A phenylalanine on a loop, flanked by valine and proline, marked the binding site on ribosomal RNA large subunit methyltransferase H. Nearby target helices added both nonpolar and charged side chains.

Target sequence: MKLQFWSIGKAHESYVKAGIEDFTKRANNYYSTDWKIIASVKKAASLSENELKKAEAKILLQELQKEDVLVLLDERGRMLSSPKLAELIERFANQSAKRVIFLIGGAFGVDDSVFSRANFVWSLSELVFPHMLVRLILSEQLYRACTIIKGEKYHHI

The starting design was a three-helix minibinder of 82 residues: MNPEDLDFESIEEYAKALRRLLEAAAKLKDPDSPEYEEYLAAKDAVFEALRKLAKVIKDDPEKRKAFAKIQDEIFREFLESQ

Computed backbone of the complex, before any changes:
């Protein structure tokens, strides 16, 4: 089973890059794990919010394979404890999922077509949170879930 | 909500925690360094503050918009200090 983190926008900002890369490398000891940074739509600033979300959705849905398990990060989703996230990942592994994708949407979230395609919708917070920090937190939370699955300790309060 | 007392306590707690998290994230380098313990503590403080704020503001569009502006200002200040 492969884990992928997808995000729309620019490369990791310098203040989060080292942490993201380290947690991704740690997670990769358990499951093959990597990032896909999807470039912003051309002339995004000239599009309305709905036009941008639809254009992003077209790209995302073309990149998704029929068998992909999509976990959408969205404030409308369910909040998960670390043990519950570990349980979710184990469930996908037991169902023989080949690729599990954790998607961080664009600046305005995702079009309803992407929301409907999601196999699970996960909320980090009931309030909107900065996307670059979401990348760092996602990579750390996935690593933590991996340590729980294998019964390993991760130094945490 | 009685906005000034609750806004002062809850928003100030969040702002402090978010600044702490941004500083800790920027210092992450080697695995198992002391910076990782600080990052985890700061992250926990942010999510605790967000949970408290969400109880008050999640259903109020004007307050959610004000929260987003405060968050953007904290980010702008941090990035300018880099």
């Amino acid at each position: 089973m492969k884990l992928q983190f997808w995000s729309i926008g620019k490369a990791h900002e310098s203040y989060v890059k080292a942490g993201i890369e380290d947690f991704t490398k740690r997670a990769n000891n358990y499951y093959s794990t990597d990032w896909k940074i999807i470039a912003s739509v051309k002339k995004a600033a000239s599009l309305s919010e709905n036009e941008l979300k639809k254009a992003e959705a077209k790209i995302l849905l073309q990149e998704l394979q029929k068998e992909d398990v999509l976990v959408l990060l969205d404030e409308r989703g369910r909040m998960l404890s670390s043990p519950k996230l570990a349980e979710l990942i184990e469930r996908f592994a037991n169902q023989s999922a080949k690729r599990v994708i954790f998607l961080i949407g664009g600046a305005f979230g995702v079009d309803d077509s992407v929301f409907s395609r999601a196999n699970f919708v996960w909320s980090l917070s009931e309030l909107v949170f900065p996307h670059m920090l979401v990348r760092l937190i996602l990579s750390e939370q996935l690593y933590r879930a991996c340590t729980i699955i294998k019964g390993e300790k991760y130094h945490h309060i | 909500m009685n906005p000034e007392d609750l806004d002062f306590e809850s928003i100030e707690e969040y702002a402090k925690a978010l600044r702490r998290l941004l500083e800790a994230a920027a210092k992450l380098k080697d695995p198992d360094s002391p910076e990782y313990e600080e990052y985890l503590a700061a992250k926990d403080a942010v999510f605790e503050a967000l949970r408290k704020l969400a109880k008050v503001i999640k259903d109020d569009p004007e307050k959610r918009k004000a929260f987003a502006k405060i968050q953007d200002e904290i980010f702008r200040e941090f990035l300018e200090s880099q």

Every structure and binding outcome described here came from computation rather than experiment.

## Mutant 1: Leu22 to Val

The Leu22 to Val mutant, altered in helix 1, was predicted to bind about as well as the starting design. Valine still touched the target's Tyr15 and Leu133, suggesting that a smaller nonpolar side chain sufficed. The starting design remained the running best.

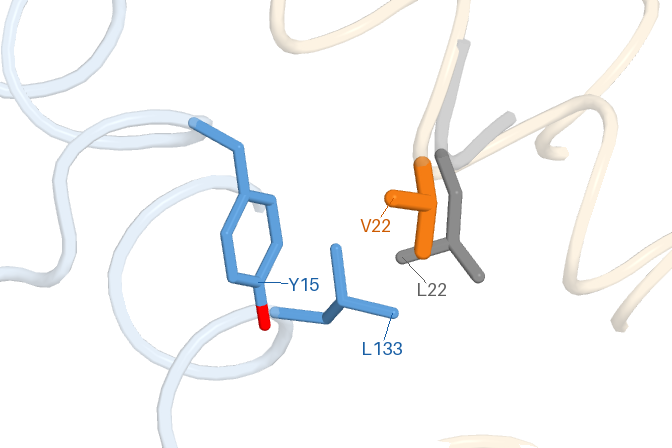
Leu22 to Val, with the old side chain gray, the new one orange, and target Tyr15 and Leu133 blue. Here and below, any dashes link polar atoms that lie close in one sampled model; the discussion ignores those that don't recur across predictions.

## Mutant 2: Leu50 to His

Leu50 to His, in helix 2, improved predicted affinity over the running best. Leucine had rested against the target loop at Leu127 and Phe129. Histidine kept both contacts and added a hydrogen bond to target Ser125, so its polar ring probably suited the loop's mixed chemistry. The substitution was carried forward.

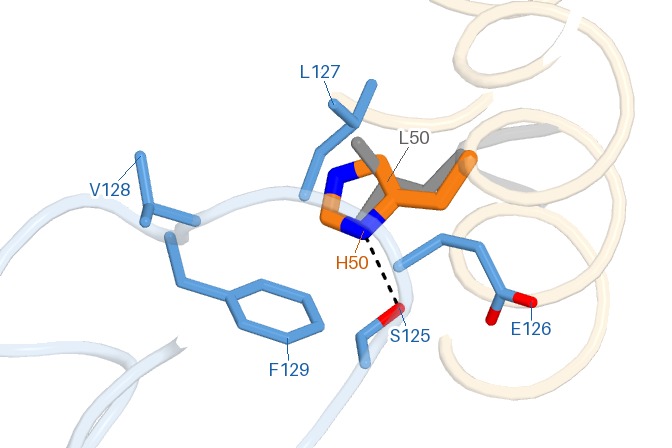
Leu50 to His beside target Ser125, Glu126, Leu127, Val128 and Phe129.

## Mutant 3: Glu37 to Gln

For Glu37 to Gln, in helix 2, binding was expected to be on par with the running best's. Neither side chain made lasting contact with the target, which may explain why removing the charge mattered little. Glu37 stayed.

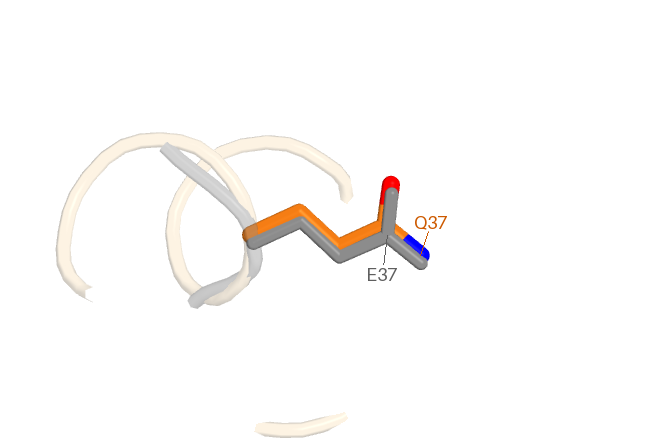
Glu37 to Gln, with no target residue near enough to draw.

## Mutant 4: Leu79 to Lys

The binder bearing Leu79 to Lys, in helix 3, was predicted to engage the target about as tightly as the running best. Nonpolar contact with target Tyr15 gave way to a salt bridge with target Glu13, but lysine also approached the target's positive Lys10. These effects may have cancelled, and Leu79 was kept.

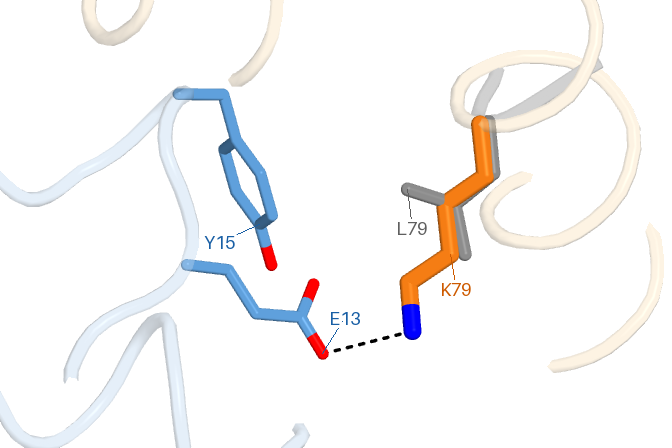
Leu79 to Lys near target Glu13 and Tyr15.

## Mutant 5: Gln71 to Arg

Under Gln71 to Arg, in helix 3, computed affinity went down. Glutamine had touched the target's Phe129 and Pro130 and hydrogen-bonded to its Val128 backbone. Arginine kept that packing but bonded instead to the backbone of target Glu126 and Leu127. The longer, charged side chain perhaps fitted this loop less well, and it was rejected.

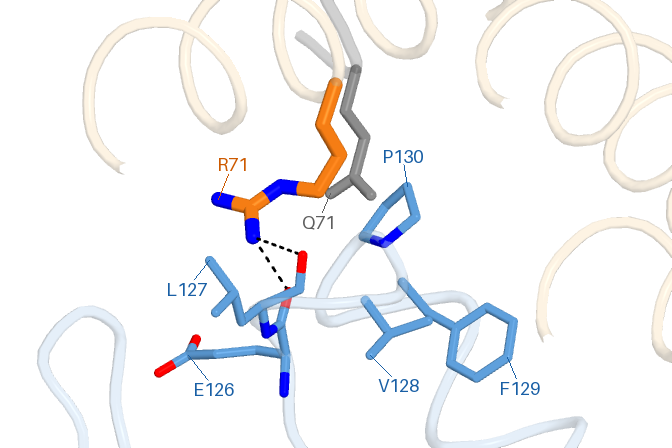
Gln71 to Arg along the target segment from Glu126 to Pro130.

## Mutant 6: Arg51 to Lys and Ala54 to Ser

With Arg51 to Lys and Ala54 to Ser, both in helix 2, the modelled grip was about the same as the running best's. Both positions still touched target Glu126, and position 54 still met target Leu127, as befitted conservative substitutions. Neither was adopted.

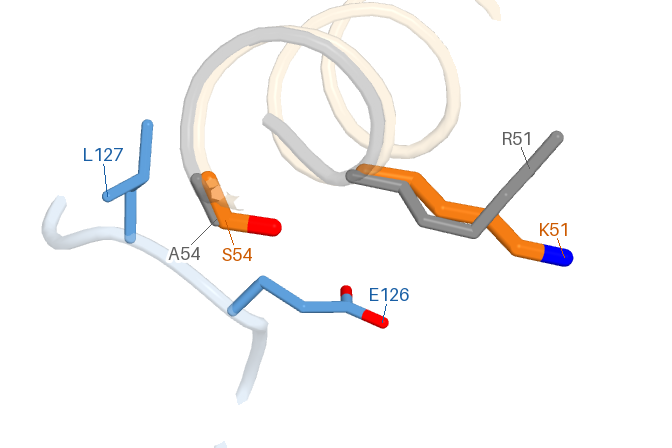
Arg51 to Lys and Ala54 to Ser beside target Glu126 and Leu127.

## Mutant 7: Pro31 to Leu and Tyr36 to Trp

The mutant combining Pro31 to Leu, in the first loop, with Tyr36 to Trp, in helix 2, was predicted to bind less avidly than the running best. Proline had only grazed target Asp22 and Arg26, whereas leucine lay against the target's Phe23, Arg26, Tyr143 and His155. Tryptophan gave up tyrosine's hydrogen bond to target Asp22 and reached the target's C-terminal residues.

Meanwhile, binder Leu28 and Leu40 parted from target Leu136 and Glu140, respectively. The added bulk may have displaced useful packing, although neither substitution could be blamed alone. Both were dropped.

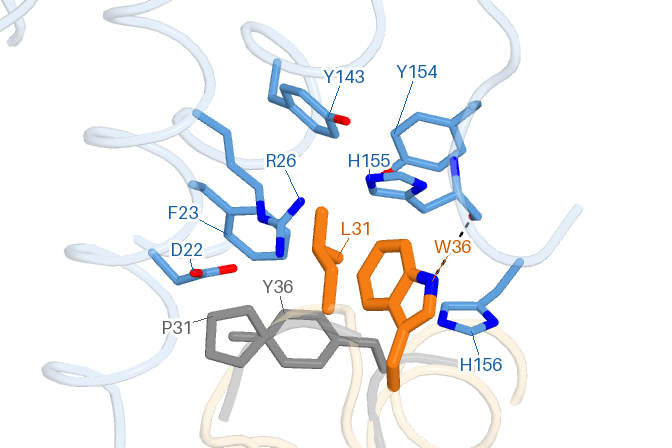
Pro31 to Leu and Tyr36 to Trp among target residues including Asp22, Phe23, Arg26 and His155.

## Mutant 8: Pro31 to Ala and Phe78 to Trp

Pro31 to Ala, together with Phe78 to Trp in helix 3, raised predicted affinity above the running best's. Alanine replaced proline's glancing contacts with packing against target Phe23 and Arg26, and its backbone hydrogen-bonded to target Asp22, plausibly through the amide hydrogen that proline lacks. Tryptophan, like phenylalanine, lay against target Tyr15.

Binder Leu18 and Leu21 also gained contact with target Pro130 and Phe129, respectively. The credit could not be divided between the substitutions, and both joined His50 in the running best.

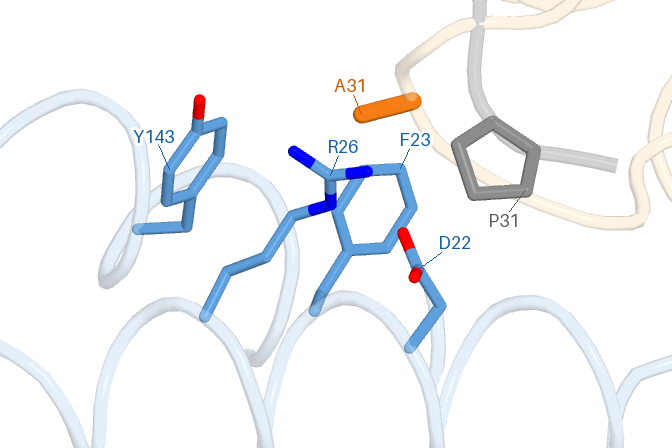
Pro31 to Ala near target Asp22, Phe23, Arg26 and Tyr143, with the old binder laid onto the new pose.

## Mutant 9: Gln71 to Arg

For Gln71 to Arg on this new background, binding was expected to be weaker than the running best's. Arginine again bonded to the backbone of target Glu126 and Leu127, while binder His50 lost hydrogen bonds to target Ser125 and Leu127. Here glutamine had offered only packing, so poor accommodation of arginine seemed a better explanation for both results than loss of glutamine's hydrogen bond. Gln71 stayed.

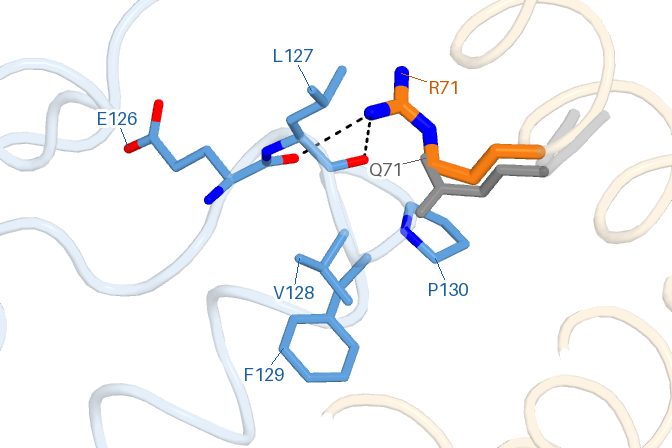
Gln71 to Arg beside target Glu126, Leu127, Val128, Phe129 and Pro130.

## Mutant 10: Leu18 to Gln

The binder bearing Leu18 to Gln, in helix 1, was predicted to engage the target far less tightly than the running best. Leucine had sat against target Pro130, but glutamine merely brushed the target's Phe129, Pro130 and Leu133. Binder His50 also lost hydrogen bonds to target Ser125 and Val128. A polar amide probably suited this nonpolar patch poorly and unsettled nearby contacts. Leu18 was retained.

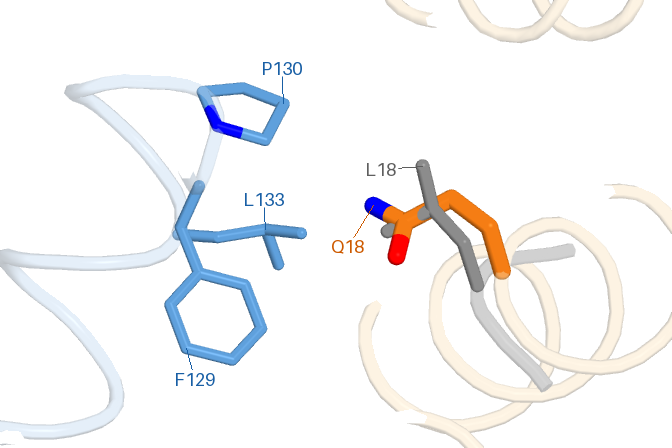
Leu18 to Gln near target Phe129, Pro130 and Leu133.

## Mutant 11: Leu28 to Gln

Under Leu28 to Gln, in the first loop, computed affinity fell. Glutamine kept leucine's contact with target Phe23, reached the target's Gly19 and Asp22, and hydrogen-bonded to its Arg26. However, binder Leu18 and Leu21 lost their hold on target Pro130, Phe129 and Leu133. The local gains apparently did not repay that loss, and the substitution was discarded.

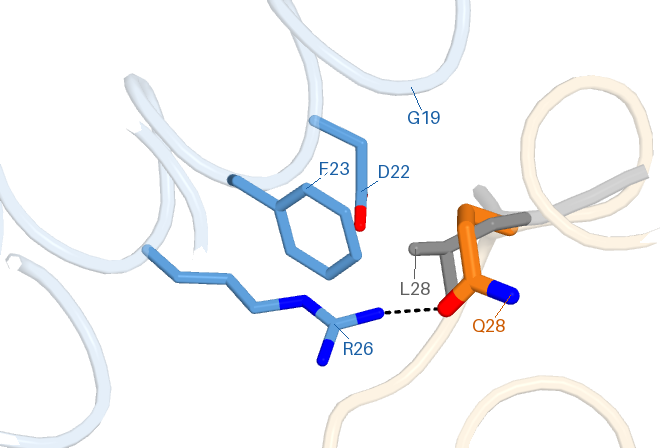
Leu28 to Gln near target Gly19, Asp22, Phe23 and Arg26, with the old binder laid onto the new pose.

## Mutant 12: Leu18 to Gln and Glu37 to Gln

With Leu18 to Gln and Glu37 to Gln, the modelled grip was far worse than the running best's. Position 18 again exchanged packing against target Pro130 for marginal contacts, while position 37 had no steady partner. The earlier single mutants pointed to Gln18 as the cause. Neither substitution was kept.

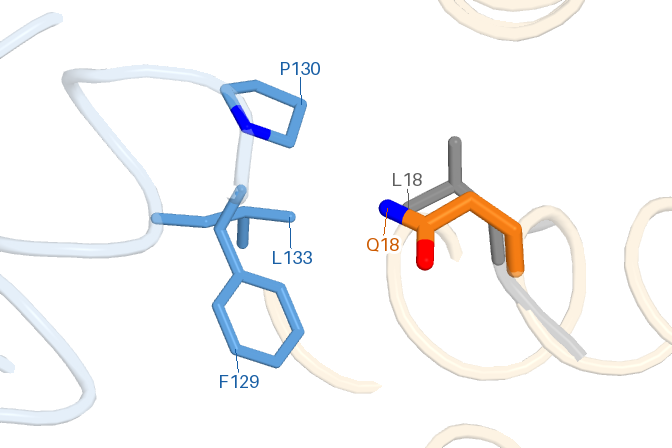
Leu18 to Gln with target Phe129, Pro130 and Leu133.

## Mutant 13: Leu21 to Gln

The Leu21 to Gln mutant, altered in helix 1, was predicted to bind far less avidly than the running best. Leucine had bridged target Phe129 and Leu133. The mutant could not be placed reliably on the target, so its contacts were unknown, but loss of a hydrophobic anchor was a reasonable inference. Leu21 stayed.

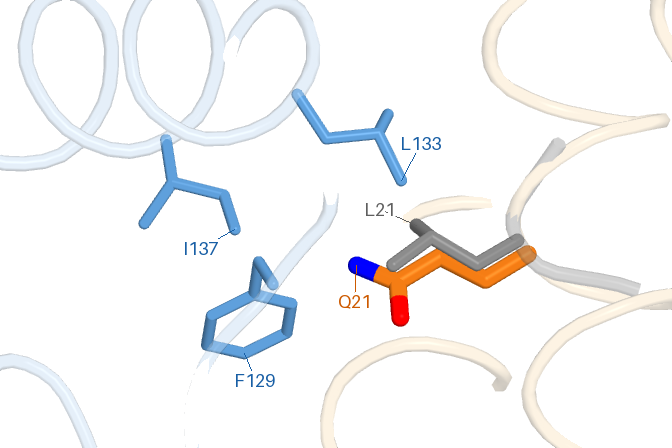
Leu21 to Gln near target Phe129, Leu133 and Ile137, with the mutant laid onto the earlier design's pose.

## Mutant 14: Glu37 to Gln

Glu37 to Gln, now alone on the current background, roughly retained the predicted affinity of the running best. As before, neither residue settled against the target, and the substitution was not adopted.

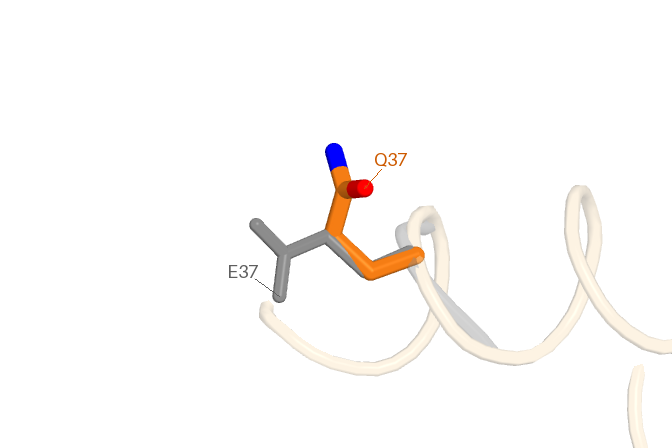
Glu37 to Gln, too far from the target for any of its residues to appear.

## Mutant 15: Ala54 to Gly

For Ala54 to Gly, binding was expected to be on par with the running best's. Alanine had touched target Glu126, whereas glycine only skimmed target Leu127. Since serine had also been tolerated, this small contact probably contributed little. Ala54 remained.

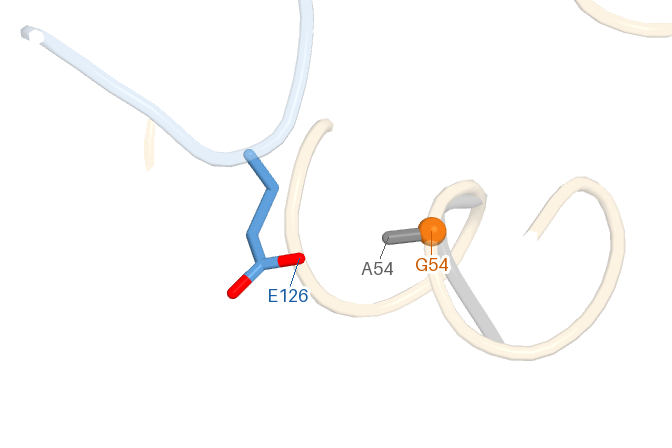
Ala54 to Gly beside target Glu126.

## Mutant 16: Glu37 to Gln and Leu79 to Lys

The binder bearing Glu37 to Gln and Leu79 to Lys was predicted to engage the target about as tightly as the running best. Neither original residue had a steady target partner on this background, and Gln37 found none. Lys79 again paired with target Glu13 close to target Lys10, so repulsion may have offset attraction. The pair was set aside.

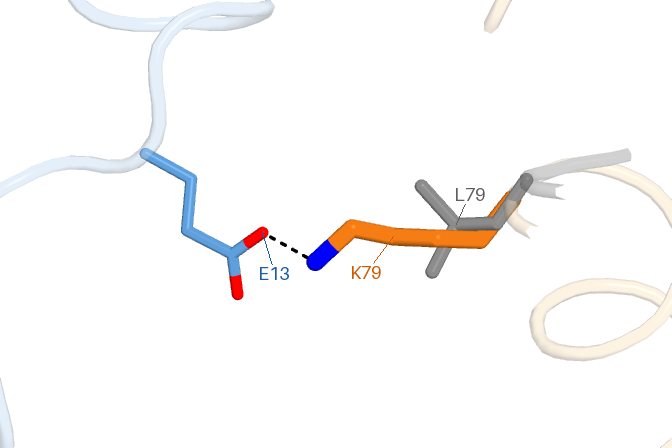
Leu79 to Lys beside target Glu13.

## Mutant 17: Val46 to Ala

Under Val46 to Ala, in helix 2, computed affinity held about steady. Alanine preserved valine's contact with target Phe129, suggesting that a methyl group was enough there. The running best was unchanged.

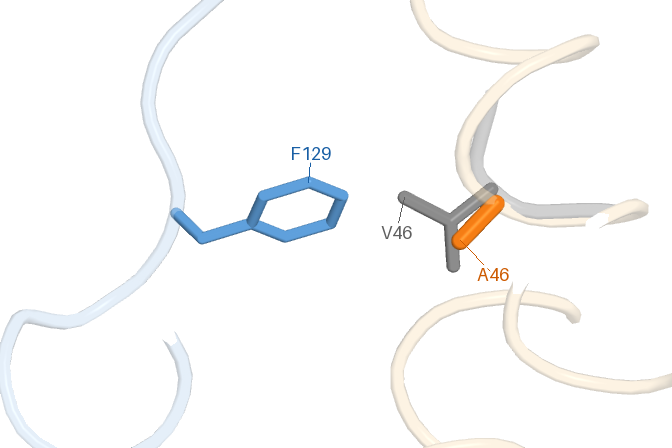
Val46 to Ala beside target Phe129.

## What the predictions favored

The best design overall carried Leu50 to His, Pro31 to Ala and Phe78 to Trp. It was predicted to bind better than the starting design, and its interface was modelled with confidence.

Final sequence: MNPEDLDFESIEEYAKALRRLLEAAAKLKDADSPEYEEYLAAKDAVFEAHRKLAKVIKDDPEKRKAFAKIQDEIFREWLESQ

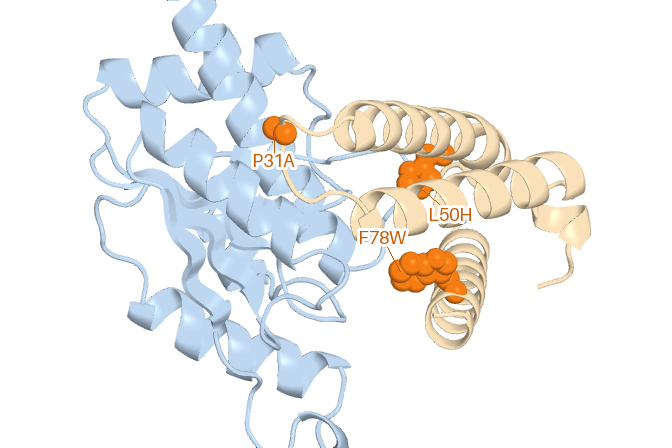
The final complex, with the target pale blue, the binder pale orange and the substituted side chains as orange spheres.

Above all, the predictions favored nonpolar side chains at binder positions 18 and 21, facing the target's Phe129, Pro130 and Leu133. Along the target loop from Ser125 to Pro130, they preferred histidine at binder position 50, which combined packing with hydrogen bonds, and glutamine over arginine at 71. Near target Phe23, they favored binder Leu28 and the small Ala31, the latter tested only alongside Trp78, which faced target Tyr15.

Binder positions 22, 37, 46, 51, 54 and 79 tolerated the substitutions tried, without predicted gain. The changes to avoid were glutamine in place of the leucines at 18, 21 or 28, arginine at 71, and the bulky pairing of Leu31 with Trp36.